# Recognizing the helical face and C-terminal tail of a DUF2325 domain

The target is a DUF2325 domain-containing protein from Bacillus; the sequence may be one domain of it. The binder is an antibody Fv, a heavy-chain and a light-chain variable domain.

Target sequence: MNIAIIGGINVKRNIKKIEAEYNCRLLIDDGLGCKKKRIYKKMVQESDVIVMRTSGISHLSMETVKDLAKSLNRPLVFTSNMGGFKSVLTLCQEKLAEERGN

Starting binder sequence: VH: QVQLVQSGAEVKKPGSSVKVSCKASGGTIKKLIIGWVRQAPGQGLEWVGSVTVSRGTTNYARKFQGRVTITADKSSNIAYMELTSLRFEDTAVYYCARTLQLQPFGVPGRIHYFMDVWGQGTTVTVSS VL: QSALTQPPSASGSPGQSVTISCTGTYNDVERFYSVSWYQQHAGKVPKLMIFEVNLPKSGVPDRFSGSKSGNTASLTVSGLQAEDEADYYCSSNEDSSTITVFGGGTKLTVL

The predicted pose of the binder on its target:
Amino acid sequence: MNIAIIGGINVKRNIKKIEAEYNCRLLIDDGLGCKKKRIYKKMVQESDVIVMRTSGISHLSMETVKDLAKSLNRPLVFTSNMGGFKSVLTLCQEKLAEERGN
Amino acid sequence: QVQLVQSGAEVKKPGSSVKVSCKASGGTIKKLIIGWVRQAPGQGLEWVGSVTVSRGTTNYARKFQGRVTITADKSSNIAYMELTSLRFEDTAVYYCARTLQLQPFGVPGRIHYFMDVWGQGTTVTVSS
Amino acid sequence: QSALTQPPSASGSPGQSVTISCTGTYNDVERFYSVSWYQQHAGKVPKLMIFEVNLPKSGVPDRFSGSKSGNTASLTVSGLQAEDEADYYCSSNEDSSTITVFGGGTKLTVL
Repeated sequence: MNIAIIGGINVKRNIKKIEAEYNCRLLIDDGLGCKKKRIYKKMVQESDVIVMRTSGISHLSMETVKDLAKSLNRPLVFTSNMGGFKSVLTLCQEKLAEERGN
Repeated sequence: QVQLVQSGAEVKKPGSSVKVSCKASGGTIKKLIIGWVRQAPGQGLEWVGSVTVSRGTTNYARKFQGRVTITADKSSNIAYMELTSLRFEDTAVYYCARTLQLQPFGVPGRIHYFMDVWGQGTTVTVSS
Repeated sequence: QSALTQPPSASGSPGQSVTISCTGTYNDVERFYSVSWYQQHAGKVPKLMIFEVNLPKSGVPDRFSGSKSGNTASLTVSGLQAEDEADYYCSSNEDSSTITVFGGGTKLTVL
């Protein structure tokens, strides 16, 4: 499963360790600045789920990613949690499980 | 937040039947999977079965096949478990639980089911 | 008709780490691919602690962790506290269905 995580200023460099422990691939961007539409499009295209960490993300980046996720029919999960990647992965799976229904 | 509230304790004779109810509040059961787990005195957890409410489909543990019927009433927001031909060994606490599903990381094509919200339990005693 | 084997008991002193094992009958990832862990205090309802092998349910203390290697899953409780004294059950699913199997349970005693 490929997971895009957008937003969060202090991303740790232990991405490979988290990917190995949780059998996933992380695509990460700090969610700041402008002119990132091409980067975000590639991230959304390559991902199975998009997580937006709403603290620290620019309004422009948030709207751009929302539009891309909707147009490409990708699940989009919001969180204000700025904890480590383990807690983000937990929230991601909890929200996806609750939203799927049956 | 969804909460599950179960019917009260029951005392039954061998050979009879019991029907335990599980009412959801704070949400609808229409999109839920409701699982049933029992625990005999001093024993471990034993899965009984489930209903996928939206489709009405059921799964039952092999041990209970033919004696258990699990149903749900979307309009009343209540799930039921009925166990027939009761034996002394059926004396247990019966729990209902919301069962969630997800696709596990790194195992494509697989579904993980787990129970995150539990009812308070219903004690069923089978006694002469 | 999978079975999950747990030790009947485990113990440790406050501040130590204790690991509880859960061994399946299948030894390939496709058959024993995921596990959840439940805690049950005496007279209480079960509580989900860990799902998908190693994801702690929100609100569960960080001292609870899960892992899996081959057909054996493990729950590790580090920094053991008195309130961790409880029964612990692992569970898994058959063939990507809601059919669920529980381990026999492990009584964790804090000395």

Residues are numbered sequentially along each chain, not by an antibody scheme. Every structure here is a computed model, and every effect on binding comes from a computational score of the interface rather than an experiment.

## The site

The target offers a helical face containing Lys86, Leu89, Thr90, Gln93, Glu94 and Ala97, a tail ending in Arg100, Gly101 and Asn102, and a neighboring patch made by Met1, Ile3, Glu21, Tyr22 and Asn23. In the starting design, heavy-chain CDR-H3 runs across all three. Its Phe105 packs on Met1, Ile3, Tyr22, Asn23, Cys24, Leu89 and Gln93 of the target. Light-chain CDR-L2 covers the helix, with Leu55 on Tyr22, Leu89 and Gln93, and Lys57 in a salt bridge with Glu94. Heavy-chain CDR-H1 and CDR-H2 meet the tail at Asn102. This design is the first running best.

## CDR-H3 beside Asn23 and Gln93

The first design changes heavy-chain glycine 106 to arginine. The glycine makes a backbone-to-backbone hydrogen bond with target Asn23. The substitution is predicted to weaken binding, so the running best stays. The model gives no reliable placement for Arg106; a long, charged side chain may simply not fit the loop as it stands.

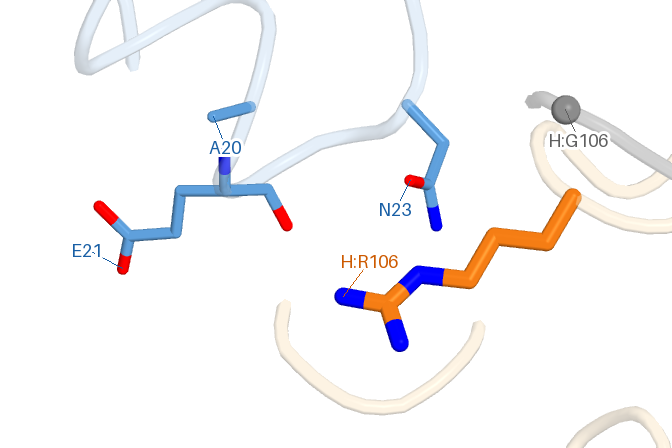
Heavy-chain glycine 106 to arginine, laid onto the earlier design's pose, near target Ala20, Glu21 and Asn23; the old side chain is gray, the new one orange and the target blue. The close-ups each come from a single predicted structure, whose polar contacts are dashed; the text follows the consensus of the predictions, so the two can differ.

Next come two heavy-chain substitutions together, glutamine 101 to lysine and phenylalanine 105 to leucine. Gln101 hydrogen-bonds to target Asn102, while Phe105 fills the broad contact described above. The pair is a poorer predicted binder and is not carried forward. Neither new residue is placed with confidence. Leucine stays nonpolar but gives up the aromatic ring, and lysine adds a charge; which matters more cannot be told.

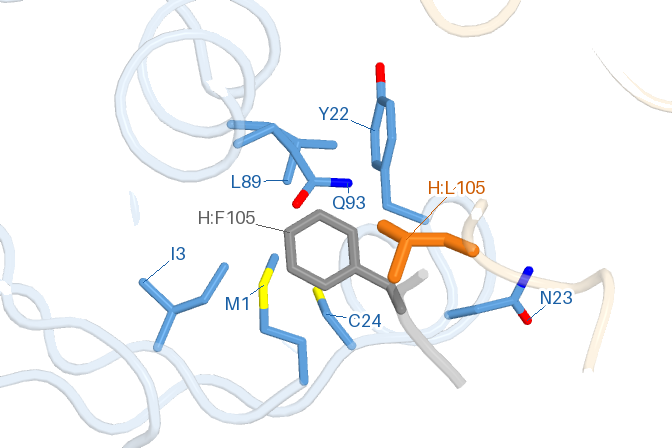
Heavy-chain phenylalanine 105 to leucine, with target Met1, Ile3, Tyr22, Asn23, Cys24, Leu89 and Gln93.

Heavy-chain glutamine 103 to phenylalanine follows. Gln103 touches the target through its backbone, which hydrogen-bonds to Gln93. The design scores below the running best in the predictions, which remains in place. The pose of Phe103 is uncertain, so the contacts do not explain the loss, though the bulk of the ring may be hard to accommodate.

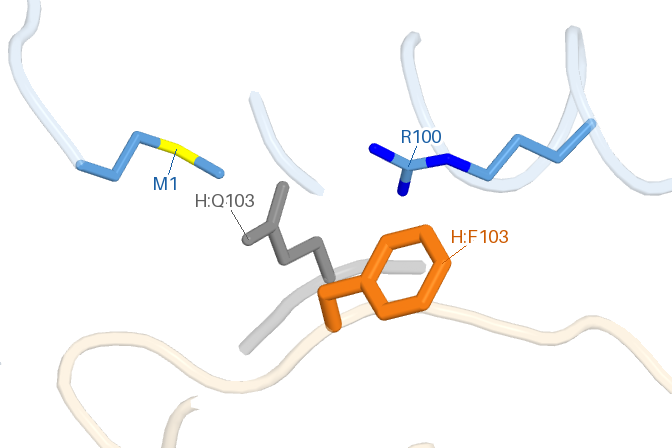
Heavy-chain glutamine 103 to phenylalanine, with target Met1 and Arg100.

## CDR-H3 along Gln93, Ala97 and the tail

Another design pairs heavy-chain leucine 102 to isoleucine with proline 104 to lysine. Leu102 packs on target Gln93 and Ala97, and Pro104 only grazes Gln93. Together they are predicted to be strongly deleterious, and the running best is kept. With no trustworthy pose, the blame cannot be divided, but the leucine change is conservative in size and polarity, whereas the proline change introduces a charge.

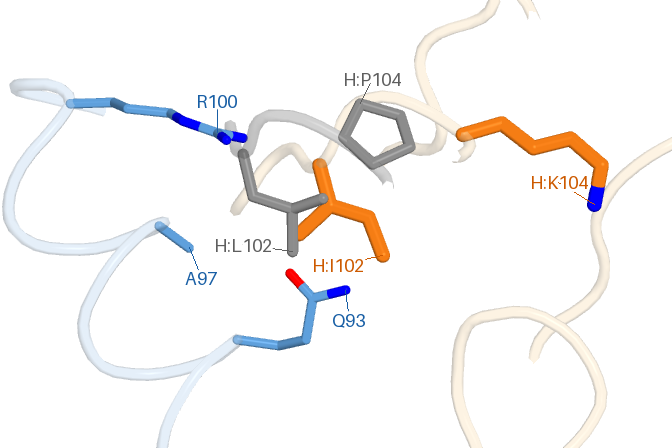
Heavy-chain leucine 102 to isoleucine and proline 104 to lysine, with target Gln93, Ala97 and Arg100.

Three heavy-chain substitutions are then combined: glutamine 101 to lysine, glutamine 103 to isoleucine and phenylalanine 105 to leucine. The old residues supply the hydrogen bond to target Asn102, the backbone hydrogen bond to Gln93 and the wide aromatic contact. This design falls far below the running best in predicted binding and is set aside. Its new contacts cannot be read reliably, and no single change can be held responsible.

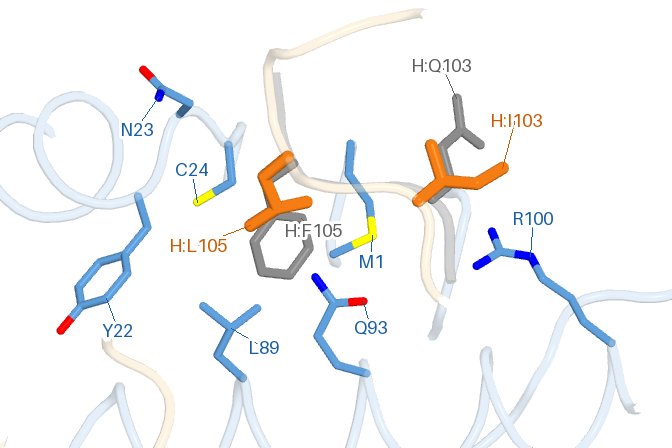
Heavy-chain phenylalanine 105 to leucine and glutamine 103 to isoleucine, with target Met1, Tyr22, Asn23, Cys24, Leu89, Gln93 and Arg100.

Heavy-chain leucine 100 to asparagine is tried alone. Leu100 packs on target Ala97. The substitution is predicted to weaken binding severely, leaving the running best unchanged. Asn100 has no dependable placement; a polar side chain is probably a poor partner for nonpolar Ala97.

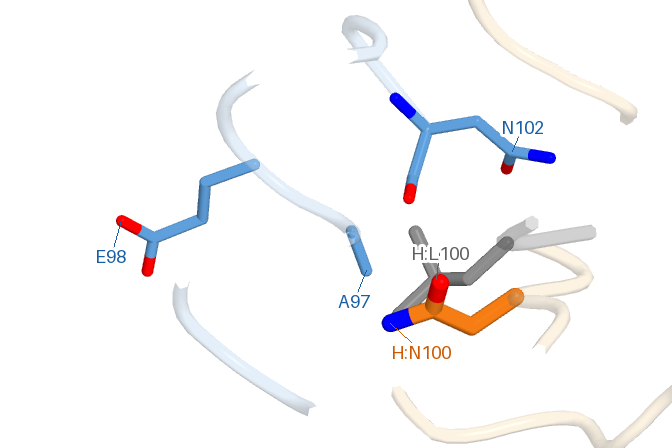
Heavy-chain leucine 100 to asparagine, with target Ala97, Glu98 and Asn102.

## CDR-H3 and CDR-L2 across the helical face

One design joins heavy-chain glycine 106 to aspartate with light-chain glutamate 52 to histidine. Gly106 bonds backbone to backbone with target Asn23, and Glu52 hydrogen-bonds to Gln93. The combination is a poorer predicted binder, so neither change is retained. The new contacts are unresolved. Aspartate adds negative charge near target Glu21, which may be unfavorable, but the histidine could contribute too.

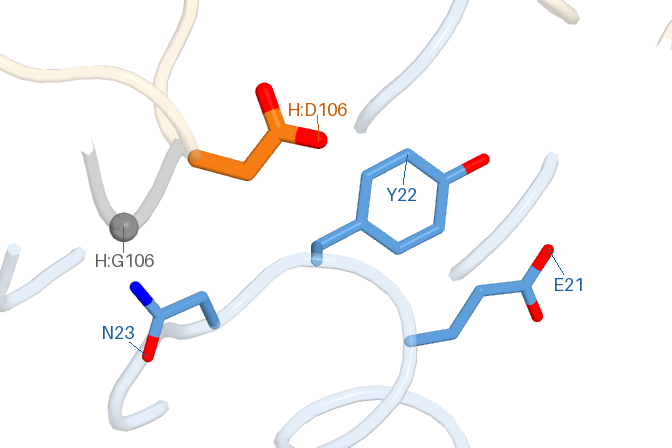
Heavy-chain glycine 106 to aspartate, with target Glu21, Tyr22 and Asn23.

The next design changes heavy-chain serine 54 to asparagine, heavy-chain threonine 99 to asparagine and light-chain leucine 55 to glutamate. The Ser54 side chain hydrogen-bonds to the backbone of target Asn102, Thr99 has no steady contact, and Leu55 packs on Tyr22, Leu89 and Gln93. Binding is predicted to be much weaker, and the running best stands. No confident contacts emerge. A charged glutamate likely suits the nonpolar surface of Leu89 badly, though the three effects are not separated.

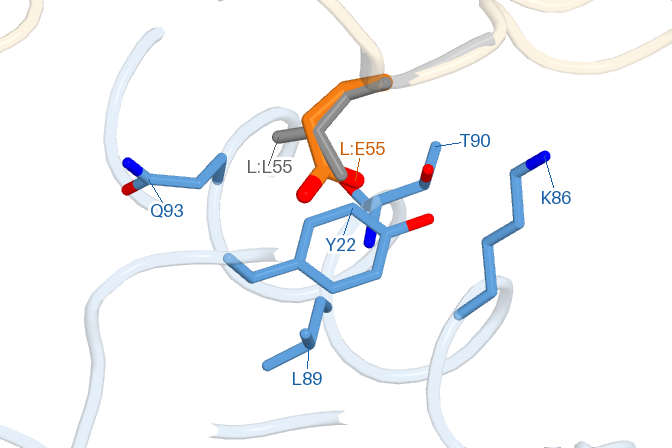
Light-chain leucine 55 to glutamate, laid onto the earlier design's pose, with target Tyr22, Lys86, Leu89, Thr90 and Gln93.

## CDR-H3 around Tyr22 and Gln93

Three heavy-chain substitutions now arrive together: glutamine 103 to isoleucine, phenylalanine 105 to leucine and glycine 106 to arginine. The old residues contribute the backbone bond to target Gln93, the broad aromatic packing and the backbone bond with Asn23. The design is predicted to strengthen binding and becomes the running best. Ile103 keeps the backbone bond to Gln93. Leu105 packs on Met1, Tyr22 and Leu89, and its backbone hydrogen-bonds to Asn23. The Arg106 side chain hydrogen-bonds to the backbone of Glu21 and packs on Glu21 and Tyr22, while light-chain Leu55 loses Tyr22. Arginine's long side chain may offset the smaller leucine, but the gain belongs to the trio.

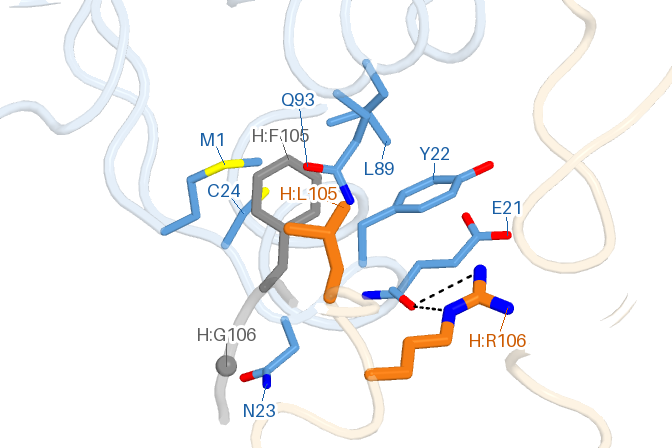
Heavy-chain phenylalanine 105 to leucine and glycine 106 to arginine, with target Met1, Glu21, Tyr22, Asn23, Cys24, Leu89 and Gln93.

From there, heavy-chain leucine 102 is changed to valine. In this design the leucine packs on target Gln93. Valine is a better predicted binder and is carried forward. It still packs on Gln93, so the contacts do not explain the improvement; a slightly smaller nonpolar side chain may fit more easily.

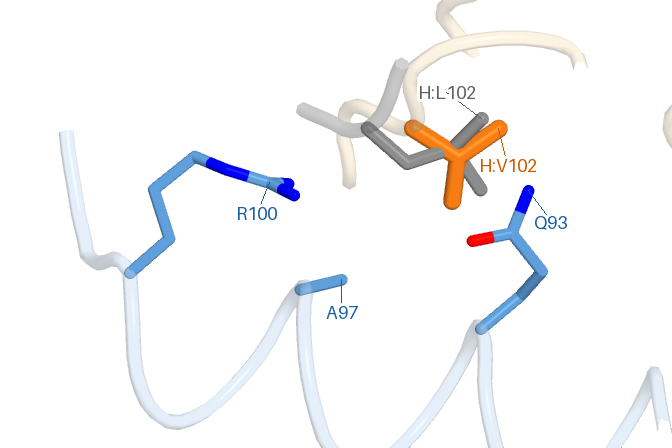
Heavy-chain leucine 102 to valine, with target Gln93, Ala97 and Arg100.

A further design combines heavy-chain valine 102 to tryptophan, heavy-chain leucine 105 to serine and light-chain leucine 55 to threonine. Val102 packs on target Gln93, Leu105 on Met1, Tyr22 and Leu89, and Leu55 on Lys86 and Leu89. Predicted binding drops sharply, and all three are discarded. The placement is unreliable. Serine and threonine are more polar than the leucines they replace and probably cover nonpolar surface less well, but tryptophan's share is unknown.

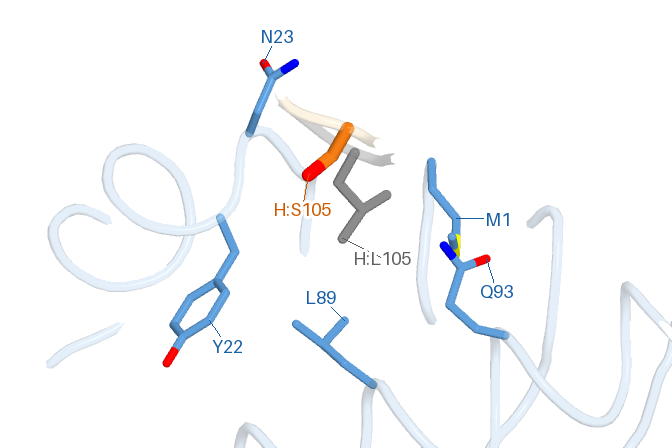
Heavy-chain leucine 105 to serine, laid onto the earlier design's pose, with target Met1, Tyr22, Asn23, Leu89 and Gln93.

## The C-terminal tail and its surroundings

Heavy-chain serine 54 to glycine is paired with heavy-chain leucine 100 to alanine. Ser54 uses its side chain to hydrogen-bond to the backbone of target Asn102, and Leu100 packs on Ala97. The pair is predicted to be deleterious, and the running best remains. Neither shortened residue keeps a steady contact. Heavy-chain Ile33 and Gln101 also lose their hold on Asn102, although Ile103 gains packing on Arg100. Smaller side chains probably leave the tail less well held, with the two contributions unseparated.

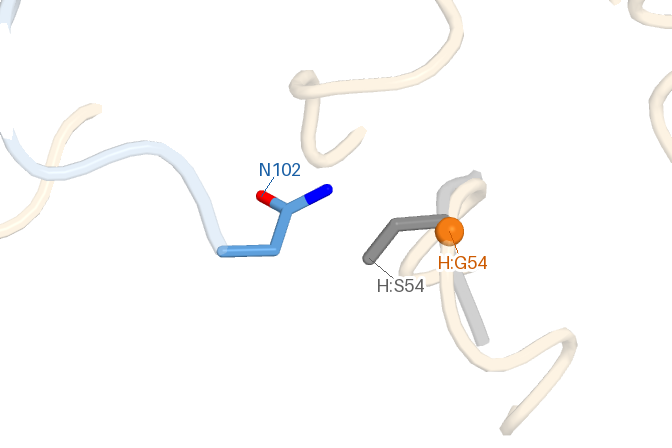
Heavy-chain serine 54 to glycine, with target Asn102.

Heavy-chain glutamine 101 to lysine is then combined with leucine 105 to phenylalanine. Gln101 bonds through its backbone to target Arg100 and also hydrogen-bonds to the backbone of Gly101 and to Asn102; Leu105 has the contacts given earlier. This design scores above the running best in predicted binding and replaces it. Lys101 keeps only the backbone bond to Arg100. Phe105 packs on Met1, Ile3, Tyr22, Leu89 and Gln93 but loses its backbone bond to Asn23. Elsewhere, heavy-chain Arg55 bonds to the backbone of Asn102, and Arg106 forms a salt bridge with Glu21. The larger aromatic side chain likely covers more nonpolar surface, though lysine's part is not isolated.

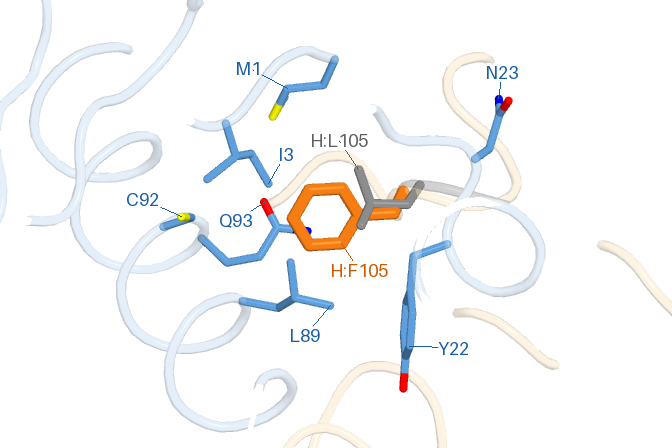
Heavy-chain leucine 105 to phenylalanine, with target Met1, Ile3, Tyr22, Asn23, Leu89, Cys92 and Gln93.

## CDR-L2 at Leu89 and CDR-H3 at Glu21

Light-chain leucine 55 to phenylalanine is tested alone. Leu55 packs on target Tyr22, Lys86 and Leu89. The substitution is predicted to weaken binding greatly and is not adopted. Phe55 reaches Tyr22, Leu89, Thr90 and Gln93 but gives up Lys86, while heavy-chain Arg55 and Lys101 lose hydrogen bonds at the tail. Other tail contacts appear, so the balance is not clear-cut; the bulkier ring may disturb the fit.

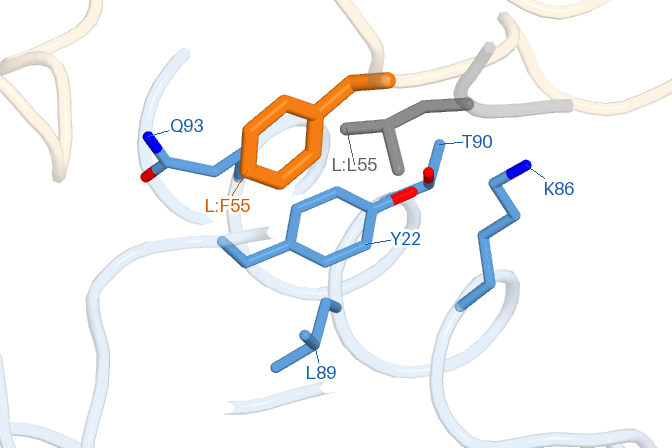
Light-chain leucine 55 to phenylalanine, with target Tyr22, Lys86, Leu89, Thr90 and Gln93.

Heavy-chain arginine 106 to tyrosine is also a single change. Arg106 packs on target Glu21 and Tyr22, hydrogen-bonds to the Glu21 backbone and forms a salt bridge with Glu21. Tyrosine is a much poorer predicted binder, so arginine stays. Tyr106 makes only fleeting contact with Glu21, Tyr22 and Asn23, and light-chain Leu55 loses Lys86 and Leu89. Tyrosine has no positive charge to pair with Glu21, which probably accounts for part of the loss.

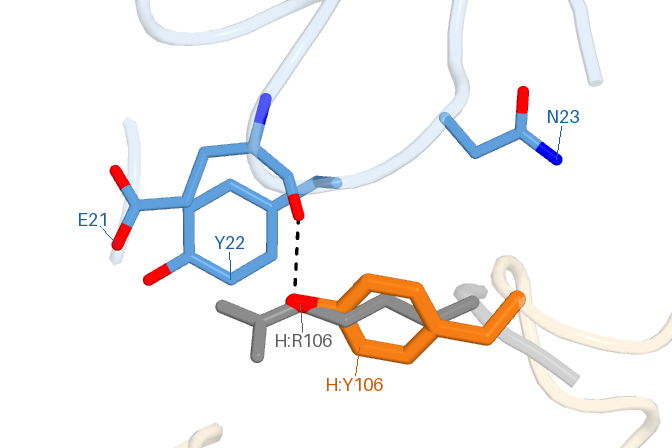
Heavy-chain arginine 106 to tyrosine, with target Glu21, Tyr22 and Asn23.

## The complete interface

The overall best is the design that introduced Lys101 and restored Phe105. It differs from the start at four heavy-chain positions, Lys101, Val102, Ile103 and Arg106, and is predicted to bind far better.

Final binder sequence: VH: QVQLVQSGAEVKKPGSSVKVSCKASGGTIKKLIIGWVRQAPGQGLEWVGSVTVSRGTTNYARKFQGRVTITADKSSNIAYMELTSLRFEDTAVYYCARTLKVIPFRVPGRIHYFMDVWGQGTTVTVSS VL: QSALTQPPSASGSPGQSVTISCTGTYNDVERFYSVSWYQQHAGKVPKLMIFEVNLPKSGVPDRFSGSKSGNTASLTVSGLQAEDEADYYCSSNEDSSTITVFGGGTKLTVL

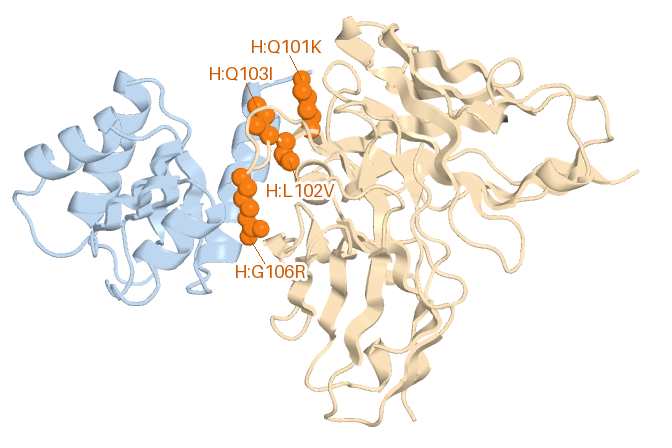
The whole final complex, target pale blue and binder pale orange, with side chains that differ from the start shown as orange spheres.

## What this target wants from a binder

The predictions favor a nonpolar side chain at heavy-chain 105, where Phe105 covers target Met1, Ile3, Tyr22 and Leu89. Leucine appears in both better and poorer combinations, and serine only in a much poorer one. At heavy-chain 106 they favor arginine facing Glu21, but only in a suitable loop: alone in the starting design it is unfavorable. Replacing it with tyrosine later is costly.

Valine is favored at heavy-chain 102 against Gln93. Isoleucine at 103 and lysine at 101 belong to the best design, yet both also occur in a poor combination, so their separate worth is unsettled. Heavy-chain Leu100 is best left alone, since asparagine is clearly unfavorable and alanine appears only in a weaker pair. Ser54 also seems worth keeping, with less certainty.

On the light chain, the predictions favor leucine at 55 against Tyr22, Lys86 and Leu89. Phenylalanine is unfavorable by itself, and glutamate and threonine occur only in much poorer combinations. The general advice is to match nonpolar surface with well-sized nonpolar side chains, offer positive charge to Glu21, and avoid polar replacements in the packed center.